Designing a nanobody against a bacterial HTH cro/C1-type domain-containing protein

Target sequence: MKNKNNKNLTSFEQLMQDPKQREKFDKEYSKFIIKEFLLEAMNENHMSVRKLAEESGVSTSIIQNIKSEKSTNITFNTLNSLMSTLGYRIIIEKIEKPVKKVKEKR

Starting nanobody, numbered sequentially along the chain: QVQLVESGGGLVQAGDSLRLSCAASGRTSRIVAMAWFRQAPGKEREFVAAIFSSGRVTYYADSVRGRFTISKDNAKNTVNLRMNSLKSEDTAIYYCAAQYPRYYGPGGSESDFDYWGQGTQVTVSS

This is the structural model for those sequences.
Amino acid sequence: MKNKNNKNLTSFEQLMQDPKQREKFDKEYSKFIIKEFLLEAMNENHMSVRKLAEESGVSTSIIQNIKSEKSTNITFNTLNSLMSTLGYRIIIEKIEKPVKKVKEKR
Amino acid sequence: QVQLVESGGGLVQAGDSLRLSCAASGRTSRIVAMAWFRQAPGKEREFVAAIFSSGRVTYYADSVRGRFTISKDNAKNTVNLRMNSLKSEDTAIYYCAAQYPRYYGPGGSESDFDYWGQGTQVTVSS
Repeated sequence: MKNKNNKNLTSFEQLMQDPKQREKFDKEYSKFIIKEFLLEAMNENHMSVRKLAEESGVSTSIIQNIKSEKSTNITFNTLNSLMSTLGYRIIIEKIEKPVKKVKEKR
Repeated sequence: QVQLVESGGGLVQAGDSLRLSCAASGRTSRIVAMAWFRQAPGKEREFVAAIFSSGRVTYYADSVRGRFTISKDNAKNTVNLRMNSLKSEDTAIYYCAAQYPRYYGPGGSESDFDYWGQGTQVTVSS
């Protein structure tokens, strides 16, 4: 009942059940999302890499690495400096809890 | 809205090499990852290899690890699959697939690919 076998998973989904493969995927996916958001925010503000570096205090090489998805780790301070310069703020939101699932086995 | 077109399939002998290409057109800048899948007659489609948009992170099925290499040419919006040491078991239709980012749910854990090419036949005779 709770043990629905995974025989309907695709071969790719089966690969992602390996925690190391999953972590690798999630890290790379995050780099893509950050790059996409930065590019969109820079375009909205008509801001060059040079100008963004001057106003945020973040080096041009760091900004270029984010744009090329070369960054392996971006610190919160770096992301916050870039985003606040571009008119964004970072918000922490609690994931919404399930509502009143009294007897859903499952 | 992405179109994917595979090329490079054909008939080869066991032990030979072959190079498949997948050309992407349309809104390609939003593609987070591209992959190759294959389907042999009477079998379920299976994953072969994947590459992220950066071109630096790759995945391979165990059955092809060490023999196949996936690579990306950003200038041409193409992904290539170099297949070495081909075996009769590699005979299949090879499909190119692409994944757009998913902004809902737990951080993009969905692994399904949304866009698919028509496939190219690879036949390995022994």

All structures and binding outcomes here come from computed models of the complex, not from measurements.

1. At first look, S54Y is predicted to hurt binding badly. The binder's S54, in CDR2, rests against target E69, and with tyrosine there the model finds no reliable binding arrangement. A large ring may not fit this spot, so the starting design stays.

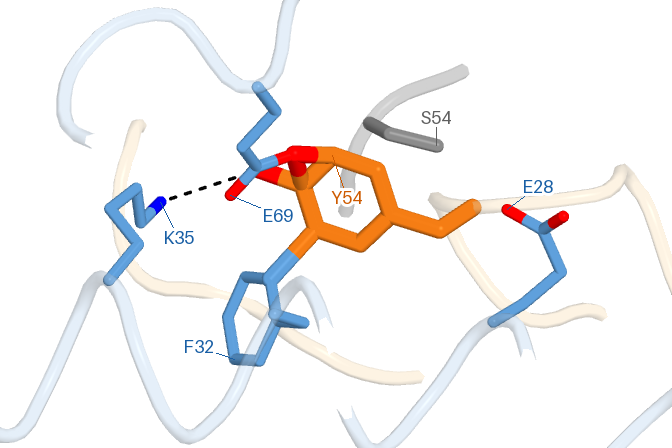
S54Y near target E28, F32, K35 and E69, with the old side chain gray, the new one orange and target residues blue. The close-ups each come from a single predicted structure, whose polar contacts are dashed; the text counts only contacts that most of the models share.

2. Against the target, I31F/S53N is modelled on par with the best design so far, and is not kept. Binder position 31, in CDR1, only grazes target F32 with either side chain. In CDR2, asparagine does what serine did, lying against target F32 and hydrogen bonding to E69, as suits another small polar residue.

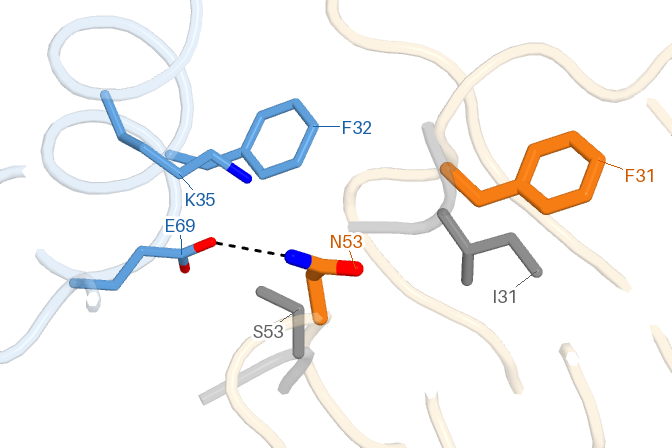
I31F/S53N with target F32, K35 and E69.

3. Predicted affinity for V32L/R56Y shows no real change, and neither mutation is kept. Leucine in CDR1 preserves valine's hydrophobic contact with target Y29 and F32. In CDR2, tyrosine gives up arginine's hydrogen bonds to the backbone of target S68 and E69 and its contact with K70. Those interactions may be dispensable, though other changes could mask their loss.

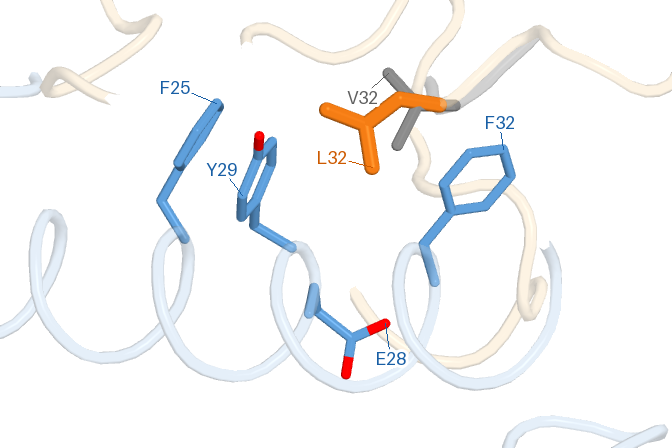
V32L with target F25, E28, Y29 and F32.

4. S53L seems, in the model, to hurt binding. The binder's serine touches target F32 and hydrogen bonds to E69, whereas the leucine variant cannot be placed with confidence. Since the similarly sized asparagine was tolerated, the likely problem is the loss of a polar group beside the glutamate.

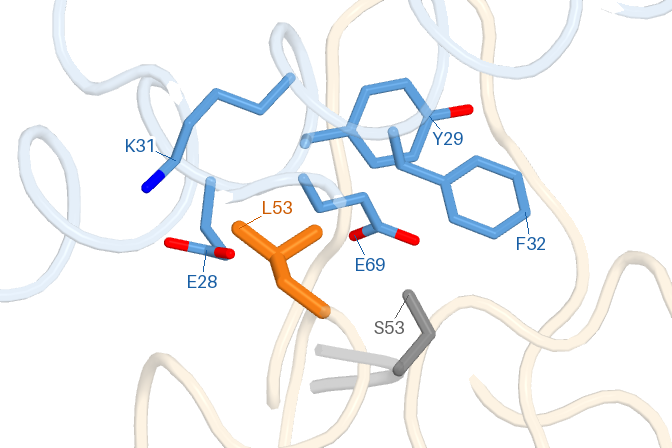
S53L laid onto the earlier design's pose, near target E28, F32 and E69.

5. The S54R/Q99V variant is predicted to perform far worse than the best design so far. Binder S54 contacted target E69, and Q99 in CDR3 brushed target F25; now no dependable complex emerges. Arginine might seem a good partner for glutamate, and its bulk could be the obstacle, as suspected for tyrosine, but Q99V may also contribute.

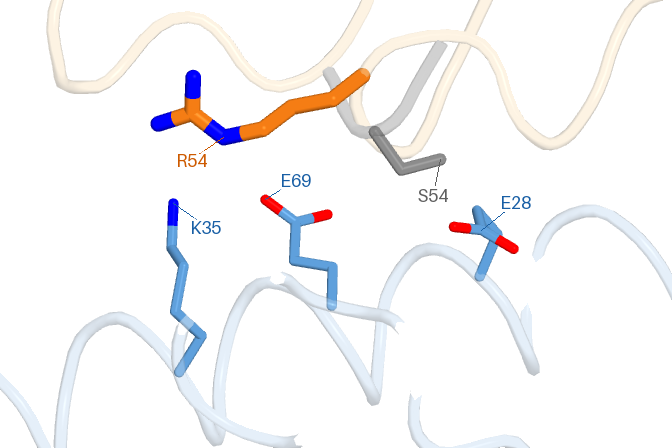
S54R laid onto the earlier design's pose, near target E28, K35 and E69.

6. For F52Y, expected affinity declines sharply. The binder's F52, in CDR2, nestles against target F25, E28 and Y29, and one added hydroxyl leaves the binding mode uncertain. This suggests a snug, largely nonpolar site with little tolerance for a polar tip.

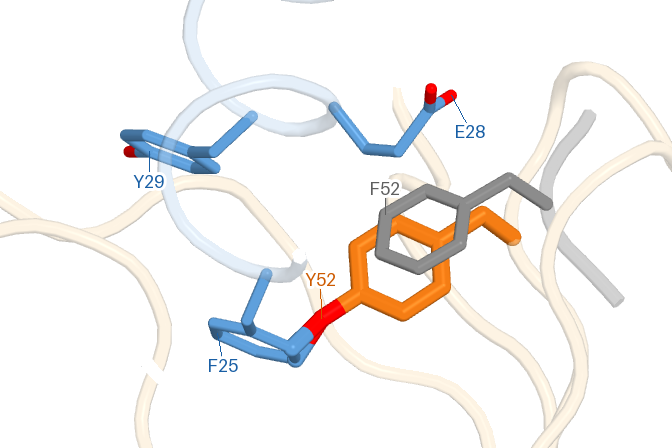
F52Y with target F25, E28 and Y29.

7. F52K/G108L looks very damaging to predicted binding, and again no convincing pose is found. Lysine puts a charge where the binder's ring met target F25 and Y29, while leucine replaces a CDR3 glycine that just reached target R22. The result fits a need for a nonpolar residue at 52, although the mutations cannot be separated.

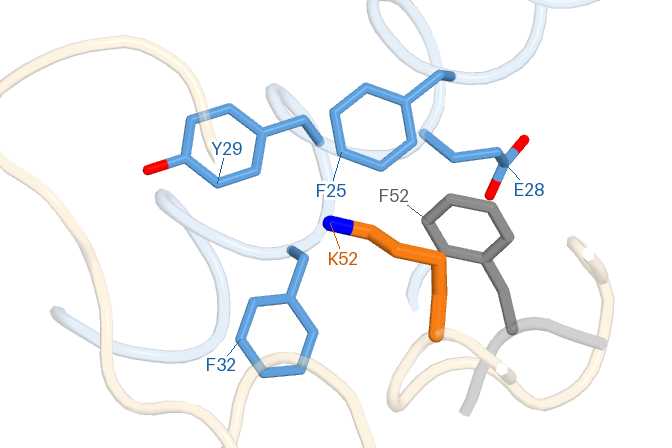
F52K with target F25, E28, Y29 and F32.

8. F113E does worse in the model than the best design so far. The binder's F113, in CDR3, lies against target F12, but glutamate finds no lasting partner. The pose shifts, and framework residue F47 loses its hold on target S11 and F12 as other binder residues move in. The aromatic pairing probably helps anchor this end of the interface.

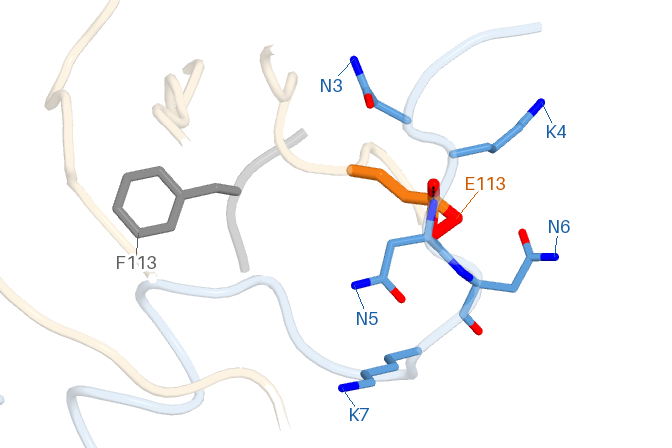
F113E with the old binder laid onto the new pose, near target N3 to K7.

9. Computed affinity for Y103N stays about level. Neither residue at this CDR3 position touches the target consistently, so there is little to gain or lose, and tyrosine is retained.

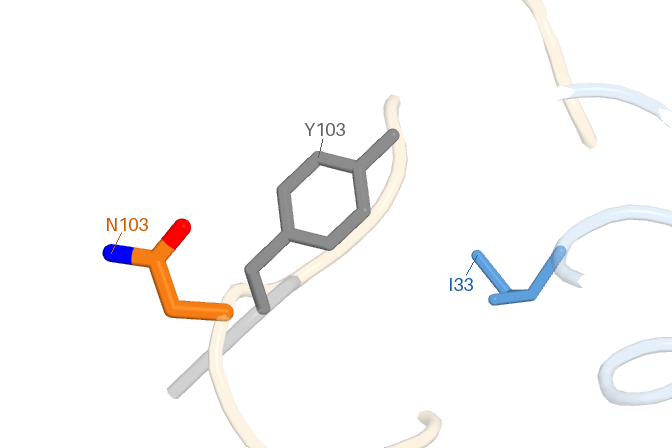
Y103N near target I33.

10. G107W appears neutral for predicted binding and is not adopted. The binder's CDR3 glycine only skims target Y29. Tryptophan settles against that ring, and its backbone hydrogen bonds to target R22. There is evidently room here, but added contact does not guarantee a better design.

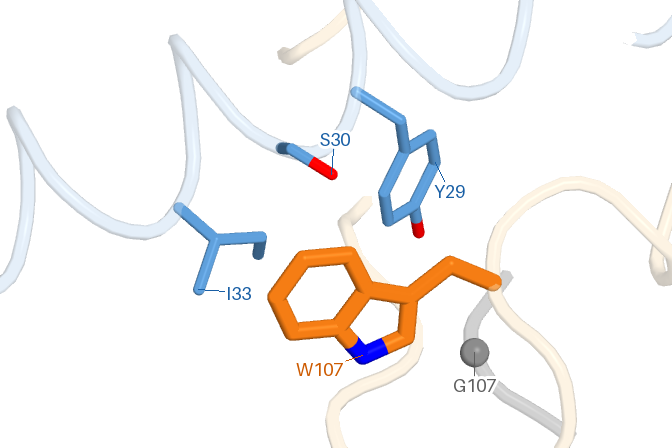
G107W with target Y29, S30 and I33.

11. Y59L is predicted to outperform the best design so far, and is carried forward. In CDR2, tyrosine touched target L15, M16, Q21, K24 and F25 and hydrogen bonded to the F25 backbone. Leucine keeps only L15, Q21 and K24, while the backbone of binder G107 gains a hydrogen bond to target R22. A smaller hydrophobic side chain may let the partners settle together more comfortably.

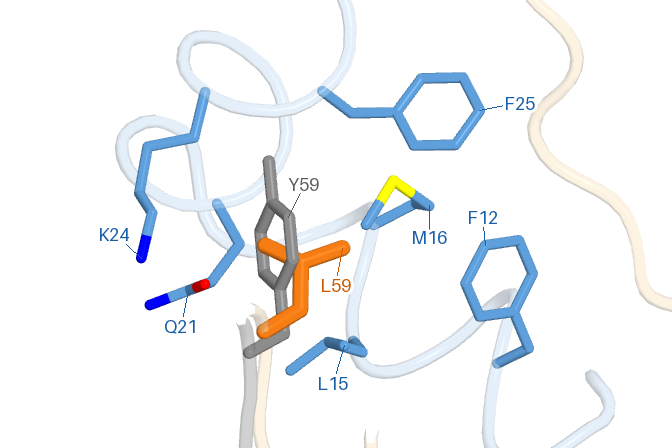
Y59L with target F12, L15, M16, Q21, K24 and F25.

12. With R30G, expected affinity hardly departs from that of the Y59L design, so arginine stays. This CDR1 residue formed a salt bridge with target E36 in the starting design, but by now only brushes F32 and E36. Glycine still grazes target F32, and the charge seems to matter little.

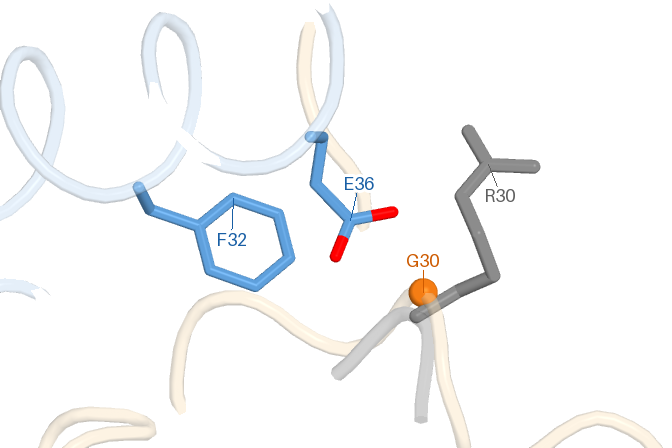
R30G near target F32 and E36.

13. P106Y seems to leave modelled binding unchanged and is set aside. The binder's backbone at this CDR3 position hydrogen bonds to target R22 with either residue. Tyrosine also leans against the arginine, a common pairing that brings no clear benefit here.

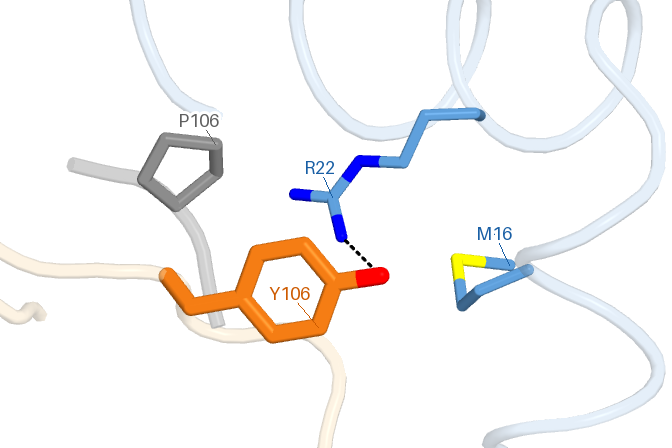
P106Y with the old binder laid onto the new pose, near target M16 and R22.

14. The P106Y/G108P variant is computed to perform much like the best design so far, and is not kept. Binder G108 lightly touched target F12, E13, M16 and R22, whereas proline sits against F25. The backbone hydrogen bonds from binder positions 106 and 107 to target R22 disappear, so the loop may simply trade one set of contacts for another.

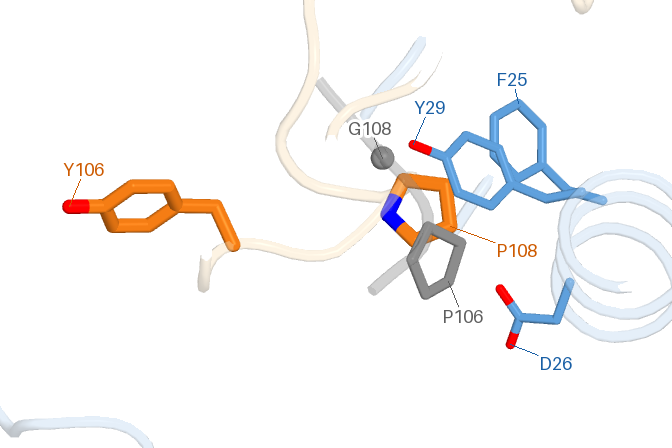
P106Y/G108P with the old binder laid onto the new pose, near target F25, D26 and Y29.

15. Predicted affinity falls steeply with P106V. Valine keeps the backbone bond to target R22 and adds contact with Y29, but elsewhere the hydrogen bonds from binder S53 to target E69 and binder T58 to target K24 are lost. Binder R56 also approaches the like-charged target K31. As tyrosine was tolerated, removing proline cannot be the whole cause; valine's branching near the backbone may reshape the loop and disturb the fit.

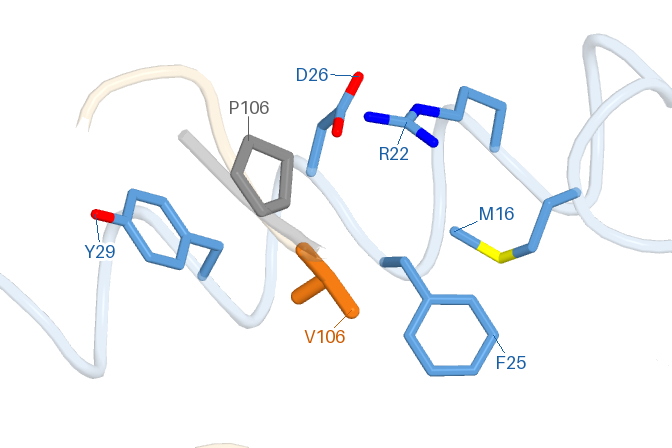
P106V with target M16, R22, F25, D26 and Y29.

16. A33I/G107Q seems to help predicted binding, and both mutations join Y59L. In CDR1, alanine made no stable contact, while isoleucine reaches target F25. In CDR3, glutamine keeps the backbone bond to target R22 and lies along F25 and Y29. Binder E110 gains hydrogen bonds to target T10 and E13, though binder L59 leaves Q21 and K24. Fuller coverage of the aromatic patch plausibly explains the gain, but neither mutation can be credited alone.

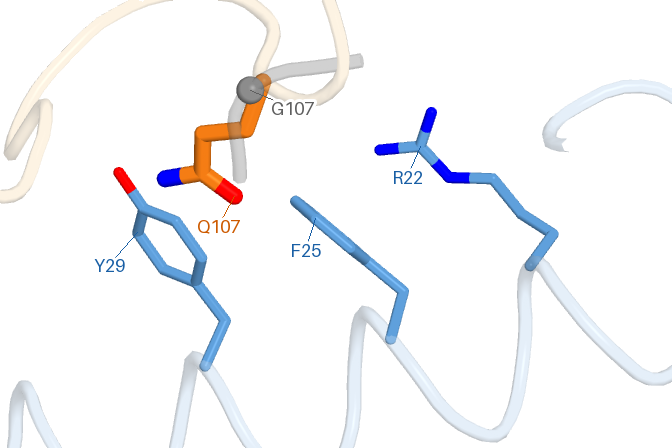
G107Q with target R22, F25 and Y29.

17. T58W fares far worse in the model than the best design so far. The binder's threonine, in CDR2, offers a backbone hydrogen bond to target K24. Tryptophan keeps it, bonds to the backbone of target Q21 and touches F12, M16, K24 and F25. However, the pose shifts, parting binder V57 from target K24 and E28, and binder F47 from target S11. The ring probably makes room for itself at its neighbours' expense.

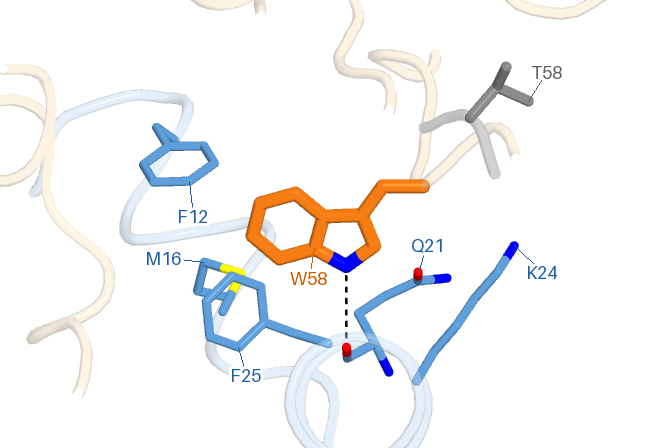
T58W with target F12, M16, Q21, K24 and F25.

18. For P101L, expected affinity is essentially unchanged, and proline stays. Both residues at this CDR3 position cover target Y29, F32 and I33, and leucine extends to E36. Binder R30 gains a salt bridge to target E40, while binder S54 loses a hydrogen bond to target E28. Either nonpolar side chain seems to suit this patch.

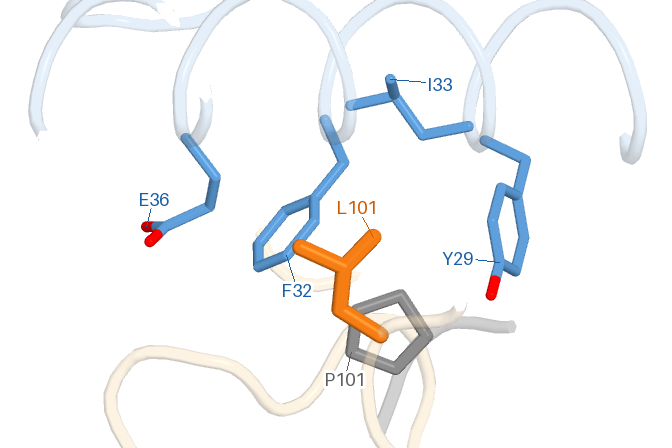
P101L with target Y29, F32, I33 and E36.

19. G105M is predicted to weaken binding. The binder's CDR3 glycine has no regular partner, and methionine reaches target D26, Y29 and S30. Meanwhile, binder P101 loses target Y29 and I33, and binder S53 loses its hydrogen bond to target E69. The new side chain appears to displace more useful contacts than it supplies.

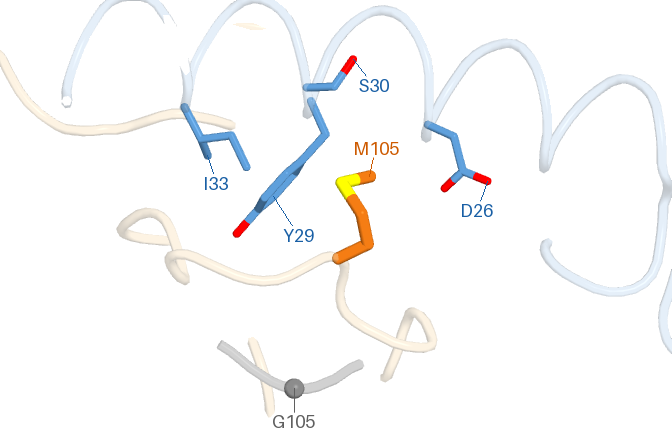
G105M with the old binder laid onto the new pose, near target D26, Y29, S30 and I33.

The best design overall is A33I/Y59L/G107Q. It is predicted to bind far better than the starting nanobody, with moderate confidence in the modelled interface.

Final sequence: QVQLVESGGGLVQAGDSLRLSCAASGRTSRIVIMAWFRQAPGKEREFVAAIFSSGRVTLYADSVRGRFTISKDNAKNTVNLRMNSLKSEDTAIYYCAAQYPRYYGPQGSESDFDYWGQGTQVTVSS

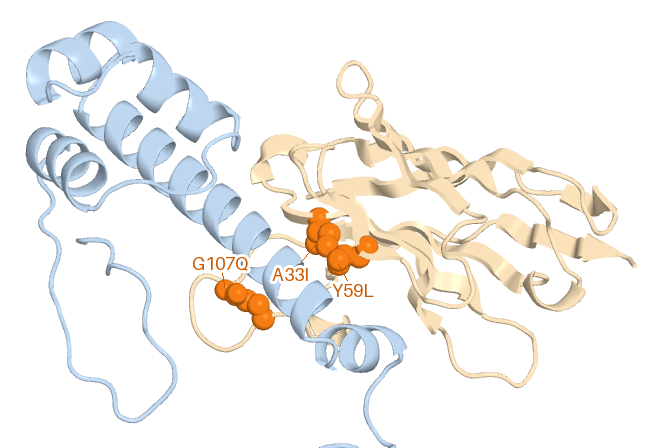
The final complex, with the target pale blue, the binder pale orange and side chains that differ from the start as orange spheres.

The predictions favor a binder that covers the target's helical aromatic residues, F12, F25, Y29 and F32, with closely fitting, mostly nonpolar side chains. On the binder, that means phenylalanine at 52 against target F25, and F47 and F113 against target F12. Valine or leucine at 32 and proline or leucine at 101 suit target Y29 and F32. Leucine is preferred to tyrosine at 59, and isoleucine at 33 together with glutamine at 107 adds cover around target F25.

Around this core, the models favor small polar residues in CDR2: serine or asparagine at 53 for target E69, serine at 54, and threonine at 58, whose backbone meets target K24. Binder positions 30, 31, 56 and 103 look more forgiving. The changes to avoid are a hydroxyl or charge at 52, glutamate at 113, leucine at 53, valine at 106, and bulky side chains at 54, 58 or 105, where even new contacts can come at the cost of the surrounding fit.